The starting design is a 74-residue minibinder with three helices, set against the strands and loops of a Bacillaceae protein, the quercetin 2,3-dioxygenase C-terminal cupin domain-containing protein. All structures and outcomes here are computed, and none has been confirmed by experiment.

Target: MLYAKPTMKNPSKAGYLEAYHLETENTKFSIHTVVGGYEAFDGVNNKNRFAYVLRGIGTAIYTPEDKTVATLLEDVEVRVPAGQSFKMDGQLRYALVESSDEAKVLENRKEENTISKSGNDSTLIFVLNGMGNLVIDGKIHVLREETLAEVPANTTYELKGNFKYIIAKG

Starting binder: MSEEEEEEEEFRRRVARHTAEVLLRRVRHKREVEGEPFTPEELERILRAIRRRKKWPPDYIEEFERVIREEAER

Backbone model:
Amino acid sequence: MLYAKPTMKNPSKAGYLEAYHLETENTKFSIHTVVGGYEAFDGVNNKNRFAYVLRGIGTAIYTPEDKTVATLLEDVEVRVPAGQSFKMDGQLRYALVESSDEAKVLENRKEENTISKSGNDSTLIFVLNGMGNLVIDGKIHVLREETLAEVPANTTYELKGNFKYIIAKG
Amino acid sequence: MSEEEEEEEEFRRRVARHTAEVLLRRVRHKREVEGEPFTPEELERILRAIRRRKKWPPDYIEEFERVIREEAER
């Protein structure tokens, strides 16, 4: 089981910084900071991209069309299809999931705690807000804001507490 | 004010100006190209996010709020 917390540095000039990334069989997960400029992504990668804005304000823009497609505010989701180039412009902190499979945003509530089993691939869980626990084989792992957890393949796990999270195939 | 403090303040003003210009471009695009101006609820979310920019100069925040409201109401 992998249990990671991204680290951050404040940039000293306008631009962008990939603060952290984890790459698994099916997914690259990364945290990005943009300060007074933009971060660009070309479509040659040919993967679906899901961006979740953690903090800040800005605009998502398709390129080369130069077409604004989303206003970026805390909790805004942007889904960019494979093949589409784009940029994230403004003053932002965002999570980016690049995967051949669909990442989802789900909510766990303590009244309806989740018991699940990962498939043949691991399961990535990234906490967007709230807090709770990930329980595997009776062992309790604390989940708090911006915690990234990887549940091993073919593993039964339980989510407890009140939190919103990104889930993706690892 | 030290030279380092002046440079840091100039940087923050450039970041604020750039971000404001990008947002205004989106506001205009929604109205002029998409024909779907921001709803009052959407506008208020944007203005709240602007007000949370603690490191932006207060005069930029006030001016930008005014400009955003004017563009949204045209």
């Amino acid at each position: 089981m992998l249990y990671a917390k991204p680290t951050m540095k404040n940039p000293s000039k306008a631009g962008y910084l990939e603060a952290y990334h984890l790459e698994t069989e099916n997914t690259k997960f990364s945290i990005h900071t943009v300060v007074g400029g933009y971060e660009a992504f070309d479509g040659v990668n040919n993967k679906n991209r899901f961006a979740y804005v953690l903090r800040g304000i800005g605009t998502a823009i398709y390129t080369p069309e130069d077409k604004t497609v989303a206003t970026l505010l805390e909790d805004v989701e942007v889904r960019v299809p494979a093949g589409q180039s784009f940029k994230m412009d403004g003053q932002l902190r965002y999570a980016l999931v690049e995967s051949s499979d669909e990442a989802k945003v789900l909510e766990n509530r303590k009244e309806e705690n989740t018991i699940s089993k990962s498939g043949n691939d691991s399961t990535l869980i990234f906490v967007l807000n709230g807090m709770g626990n990930l329980v595997i084989d009776g062992k309790i792992h604390v989940l708090r804001e911006e915690t990234l957890a990887e549940v091993p393949a073919n593993t039964t796990y339980e989510l407890k507490g009140n939190f919103k999270y990104i889930i993706a195939k690892g | 004010m030290s030279e380092e403090e002046e440079e840091e303040e100039e940087f923050r003003r450039r970041v604020a100006r750039h971000t404001a210009e990008v947002l205004l471009r989106r506001v205009r695009h929604k109205r002029e190209v998409e024909g779907e101006p921001f709803t009052p609820e959407e506008l208020e979310r944007i203005l709240r996010a602007i007000r949370r920019r603690k490191k932006w100069p207060p005069d930029y925040i006030e001016e930008f709020e005014r400009v955003i409201r004017e563009e949204a109401e045209r």

The binder's first helix does most of the touching. Its F11 and V15 lean on target V35, H18 hydrogen-bonds to target D89, T19 and L23 cover target I57, and V22 meets target T59. Further along, R25 forms a salt bridge with target D66, and R26 lies along the target strand from T68 to T71. The second helix rests R45 and I46 against target L73 and pairs R52 with target E74. In the following loop, R53 sits near the like-charged target R55, and W56 hydrogen-bonds to target Q91.

Each mutant carries a few swaps in the binder and is built from, and compared with, the best design so far: the incumbent.

With K54R, K55D and F64Y, the complex is predicted to form far less readily. None of the original residues, two in a loop and one in the third helix, has a lasting contact with the target, yet the mutant cannot be placed reliably. The contacts do not explain this.

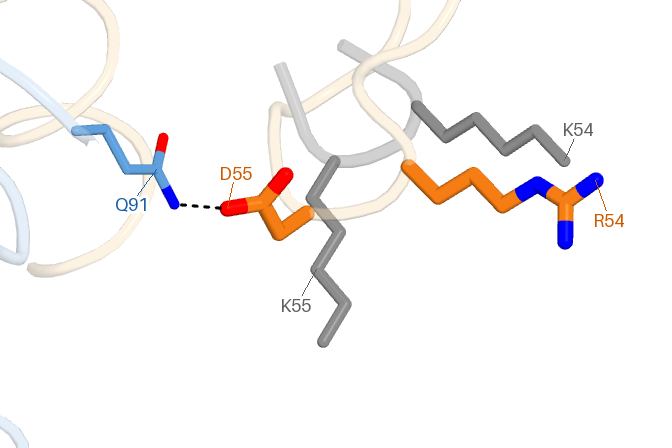
Binder swaps K55D and K54R near target Q91, with old side chains gray, new ones orange and target residues blue. Here and below, any dashes link polar atoms that lie close in one sampled model; the text counts only contacts that most of the models share.

The F11R, L23Q and R26Q mutant is expected to associate much less readily than the incumbent, and it finds no dependable position. Polar side chains replace greasy ones that lay against target V35 and I57, while glutamine has less reach than arginine along the T68 strand. Any of these could be costly.

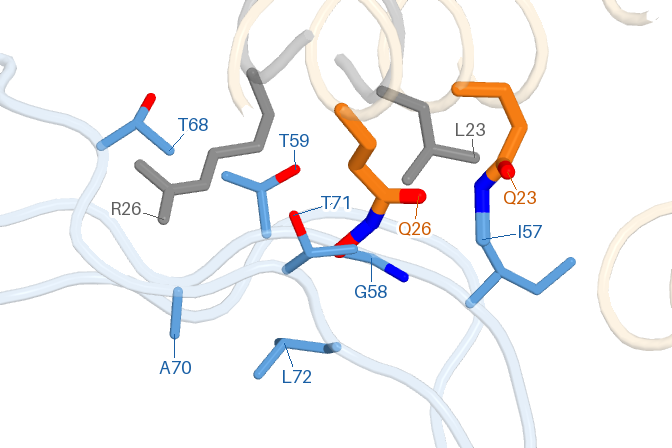
R26Q and L23Q beside target I57, T59, T68 and T71.

Together, V15L, H18R and R26N make the modeled binder far less sticky, leaving its placement uncertain. Larger side chains may fit poorly against the target loop around G36, and asparagine is probably too short to reproduce binder R26's hydrogen bonds to target T68 and T71.

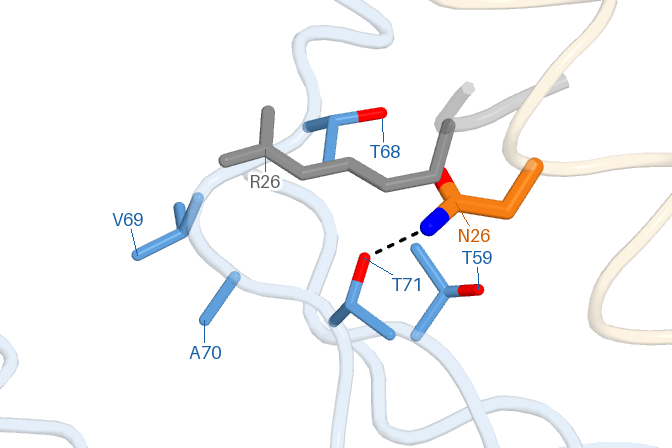
R26N with target T59 and the strand from T68 to T71.

When H18K and A49D are modeled, they appear to impair binding severely, and no clear arrangement emerges. Lysine could in principle pair with target D89, but it lacks the flat ring that lay against target G36 and G37. The aspartate also puts a charge where alanine grazed the target's hydrophobic I57 and L73.

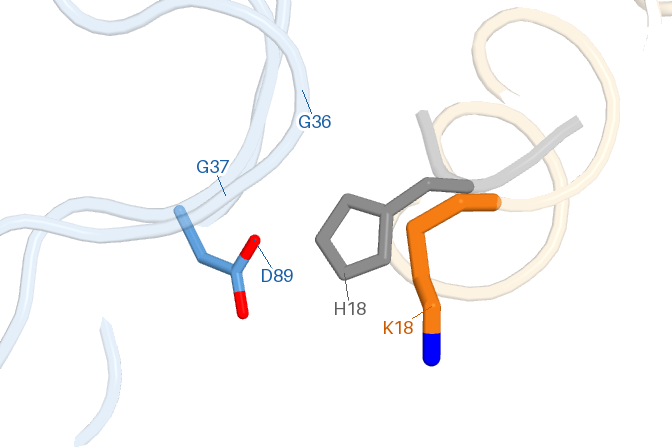
H18K, overlaid on the incumbent's pose, with target G36, G37 and D89.

After R25I, H29L and F38Y, the computed complex forms much less readily and has no trustworthy geometry. Isoleucine cannot keep arginine's salt bridge or its hydrogen bond to the backbone of target D66. That makes it a natural suspect, since binder H29 and F38 only brush the target, though their swaps may contribute.

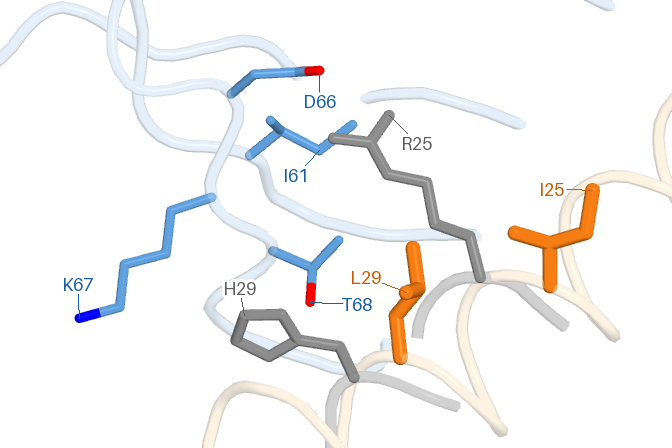
R25I and H29L, overlaid on the incumbent's pose, near target D66, K67 and T68.

A mutant carrying L23V, R25F and R26Y is predicted to associate far less readily than the incumbent, with no settled way of docking. Both arginines give way to stiff aromatic rings, which seem a poor match for the charged and polar groups of target D66, T68 and T71.

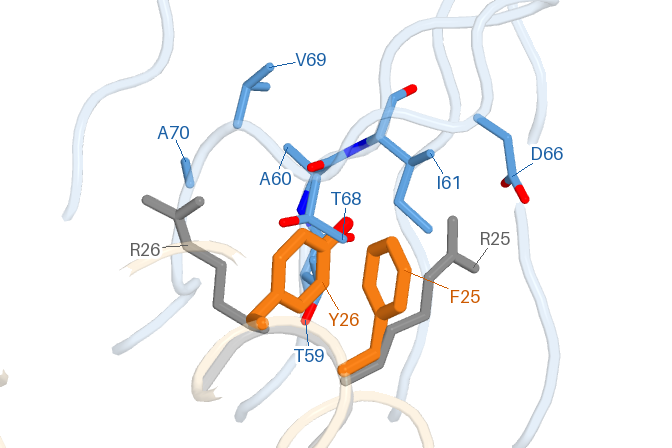
R26Y and R25F, overlaid on the incumbent's pose, near target T59, D66 and T68.

The swaps T19G, T39S and E65V render the binder much less sticky in the prediction, and its position becomes unclear. Of the original residues, only T19 has a steady partner, target I57. Glycine removes that side chain and tends to loosen helices, so it may unsettle the main binding surface.

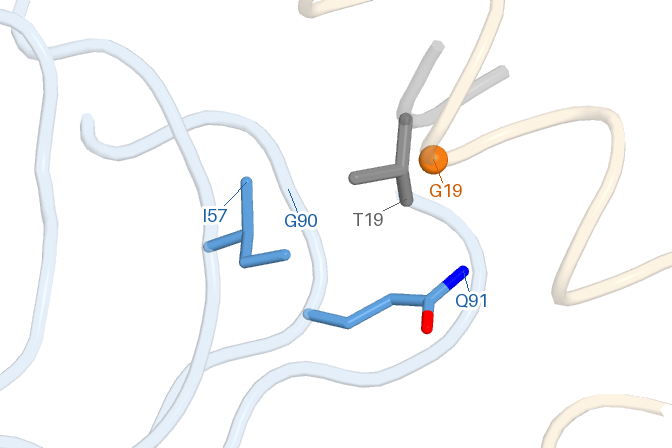
T19G with target I57, G90 and Q91.

Modeling R25G with R53M suggests sharply impaired binding, without a reliable complex to inspect. Methionine removes a positive charge near target R55, which sounds useful. Any benefit is presumably outweighed by the glycine, which gives up the salt bridge to target D66, although the methionine could carry its own cost.

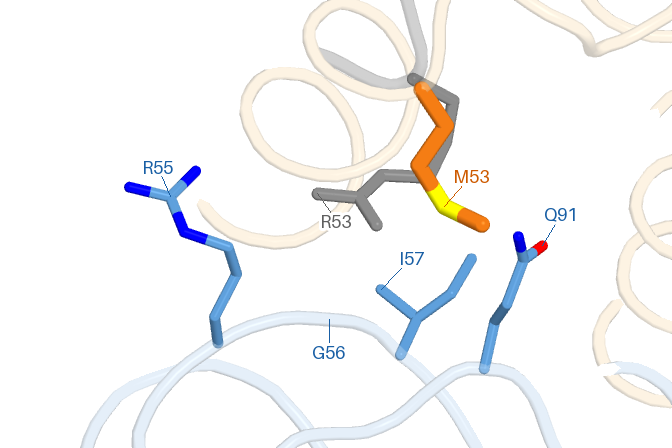
R53M among target R55, G56, I57 and Q91.

With I50A, K55D and Y60F, the complex is predicted to form far more readily, and this mutant becomes the incumbent. Where binder K55 had no regular partner, D55 hydrogen-bonds to target Q91, whose amide suits a carboxylate acceptor. Binder T19 also gains a hydrogen bond to Q91 and nestles against it and target G90. Binder A50 only skims target I57, as the isoleucine did, and position 60 stays out of steady contact.

A closer fit around target Q91 is a plausible explanation. Still, K55D also appeared in the first mutant, which fared badly, so the credit belongs to the combination.

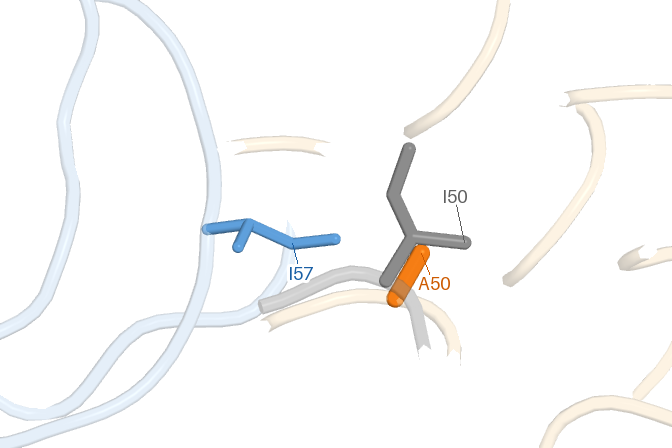
I50A next to target I57.

Adding F11Y and L23V gives a mutant expected to associate more readily than the incumbent, so both swaps are carried forward. Valine keeps leucine's contacts with target I57 and G58, and its backbone now hydrogen-bonds to target T59, perhaps because a smaller side chain lets the helix settle closer. Binder R25 and R45 pick up hydrogen bonds to the backbones of target D66 and E74, respectively, and binder R26 gains contact with target T71.

Meanwhile, Y11 gives up phenylalanine's touch on target A14, and binder V15 leaves target V35, suggesting that this edge is dispensable. The earlier mutant containing L23V probably suffered from its arginine swaps.

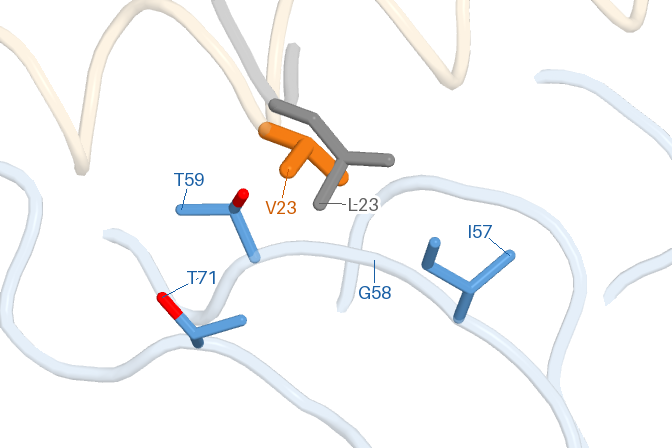
L23V with target I57, G58, T59 and T71.

In the model, R45Y, I46M and R53M leave the binder far less sticky than this new incumbent. Y45 still touches target L73, M46 still touches target T71, and M53 extends its contacts from target Q91 to G56 and I57. However, hydrogen bonds disappear: from binder position 45 to target E74, from binder T19 to target Q91, and from the binder backbone at V22 and V23 to target T59. Extra greasy contact apparently cannot make up for them.

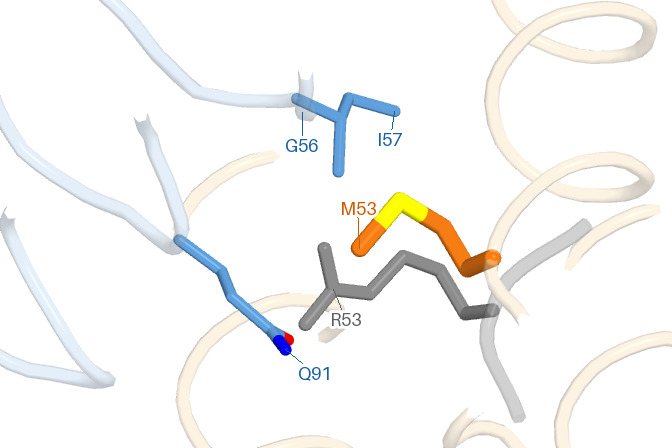
R53M against target G56, I57 and Q91.

The pair V15S and R26H, once modeled, appears to weaken binding greatly, and no convincing placement is found. Serine offers less nonpolar surface to target G36 and Q91. Histidine probably cannot stretch along target T68 to T71 while bonding to the strand's backbone as arginine does.

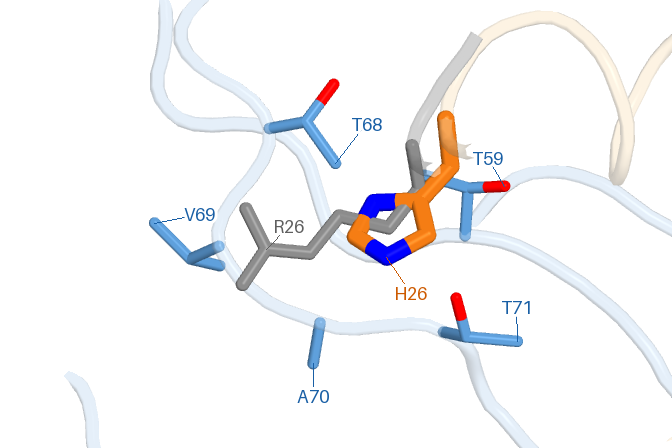
R26H beside target T59, T68, V69, A70 and T71.

Upon swapping in R26S and R53N, the complex is expected to form much less readily, and its arrangement is uncertain. Both new residues are polar but short. The original arginines lay against the target's T68 strand and Q91, respectively, so their length may matter as well as their charge.

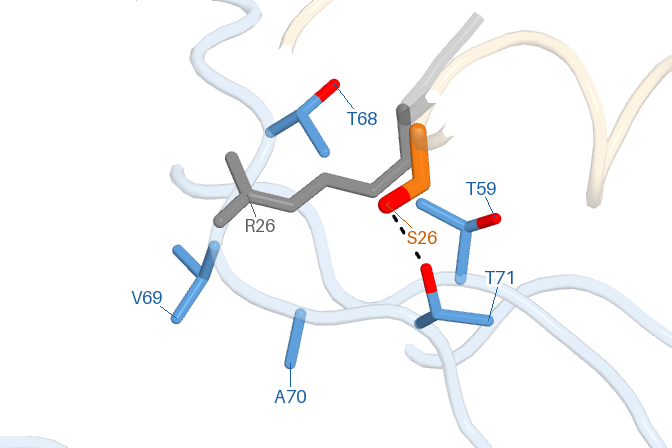
R26S facing target T59 and T68 through T71.

The H29F and R52L mutant is computed to associate far less readily than the incumbent and lacks a well-defined position. Leucine cannot make the salt bridge to target E74, and phenylalanine puts a nonpolar ring near the polar target K67 and T68. Either swap could be responsible.

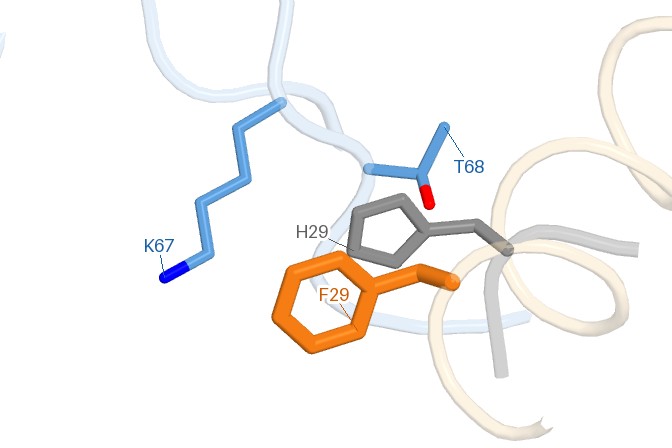
H29F, overlaid on the incumbent's pose, near target K67 and T68.

Combining A49W with R53Q is predicted to make the binder much less sticky, with no reliable fit. Alanine only grazed target I57 and L73, but that need not mean there is room for tryptophan. Glutamine may also lose the arginine's contact with target Q91.

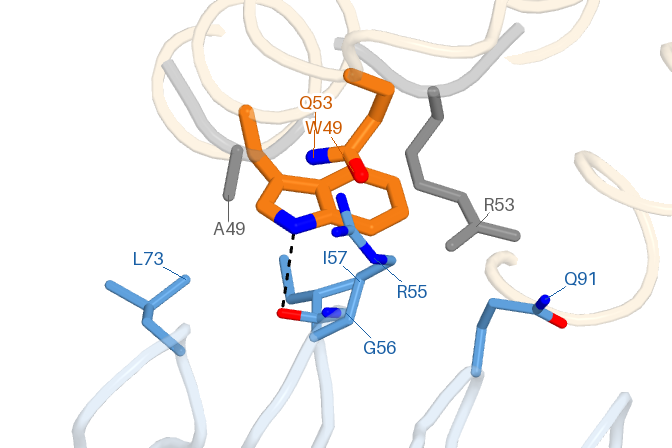
A49W and R53Q with target R55, I57, L73 and Q91.

The best design overall carries F11Y, L23V, I50A, K55D and Y60F. It is predicted to bind far better than the starting design, through a confidently modeled interface.

Final binder: MSEEEEEEEEYRRRVARHTAEVVLRRVRHKREVEGEPFTPEELERILRAARRRKDWPPDFIEEFERVIREEAER

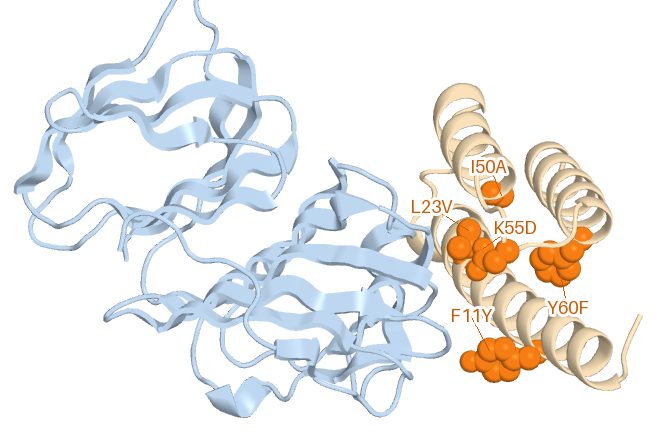
The whole final complex, with the target pale blue, the binder pale orange and side chains changed from the start as orange spheres.

For this target, the predictions favor a helix with compact side chains, binder T19, V22 and V23, over target I57 to T59 and D89 to Q91. Beside them, they favor a small hydrophobic residue at binder position 15 and a histidine at 18 to bond with target D89. Target Q91 is best served by hydrogen-bonding partners, here binder T19, D55 and W56. Around this center, the favored designs keep long, positive side chains: R25 for target D66, R26 along target T68 to T71, R45 and R52 for target E74, and R53 against target Q91.

The predictions argue against trading those arginines for short, aromatic or greasy residues, putting glycine in the first helix, or adding charge or bulk at binder position 49. Every swap came with others, so these preferences are inferences, but the steadiest pattern concerns binder R26: every mutant that replaces it is predicted to bind far worse.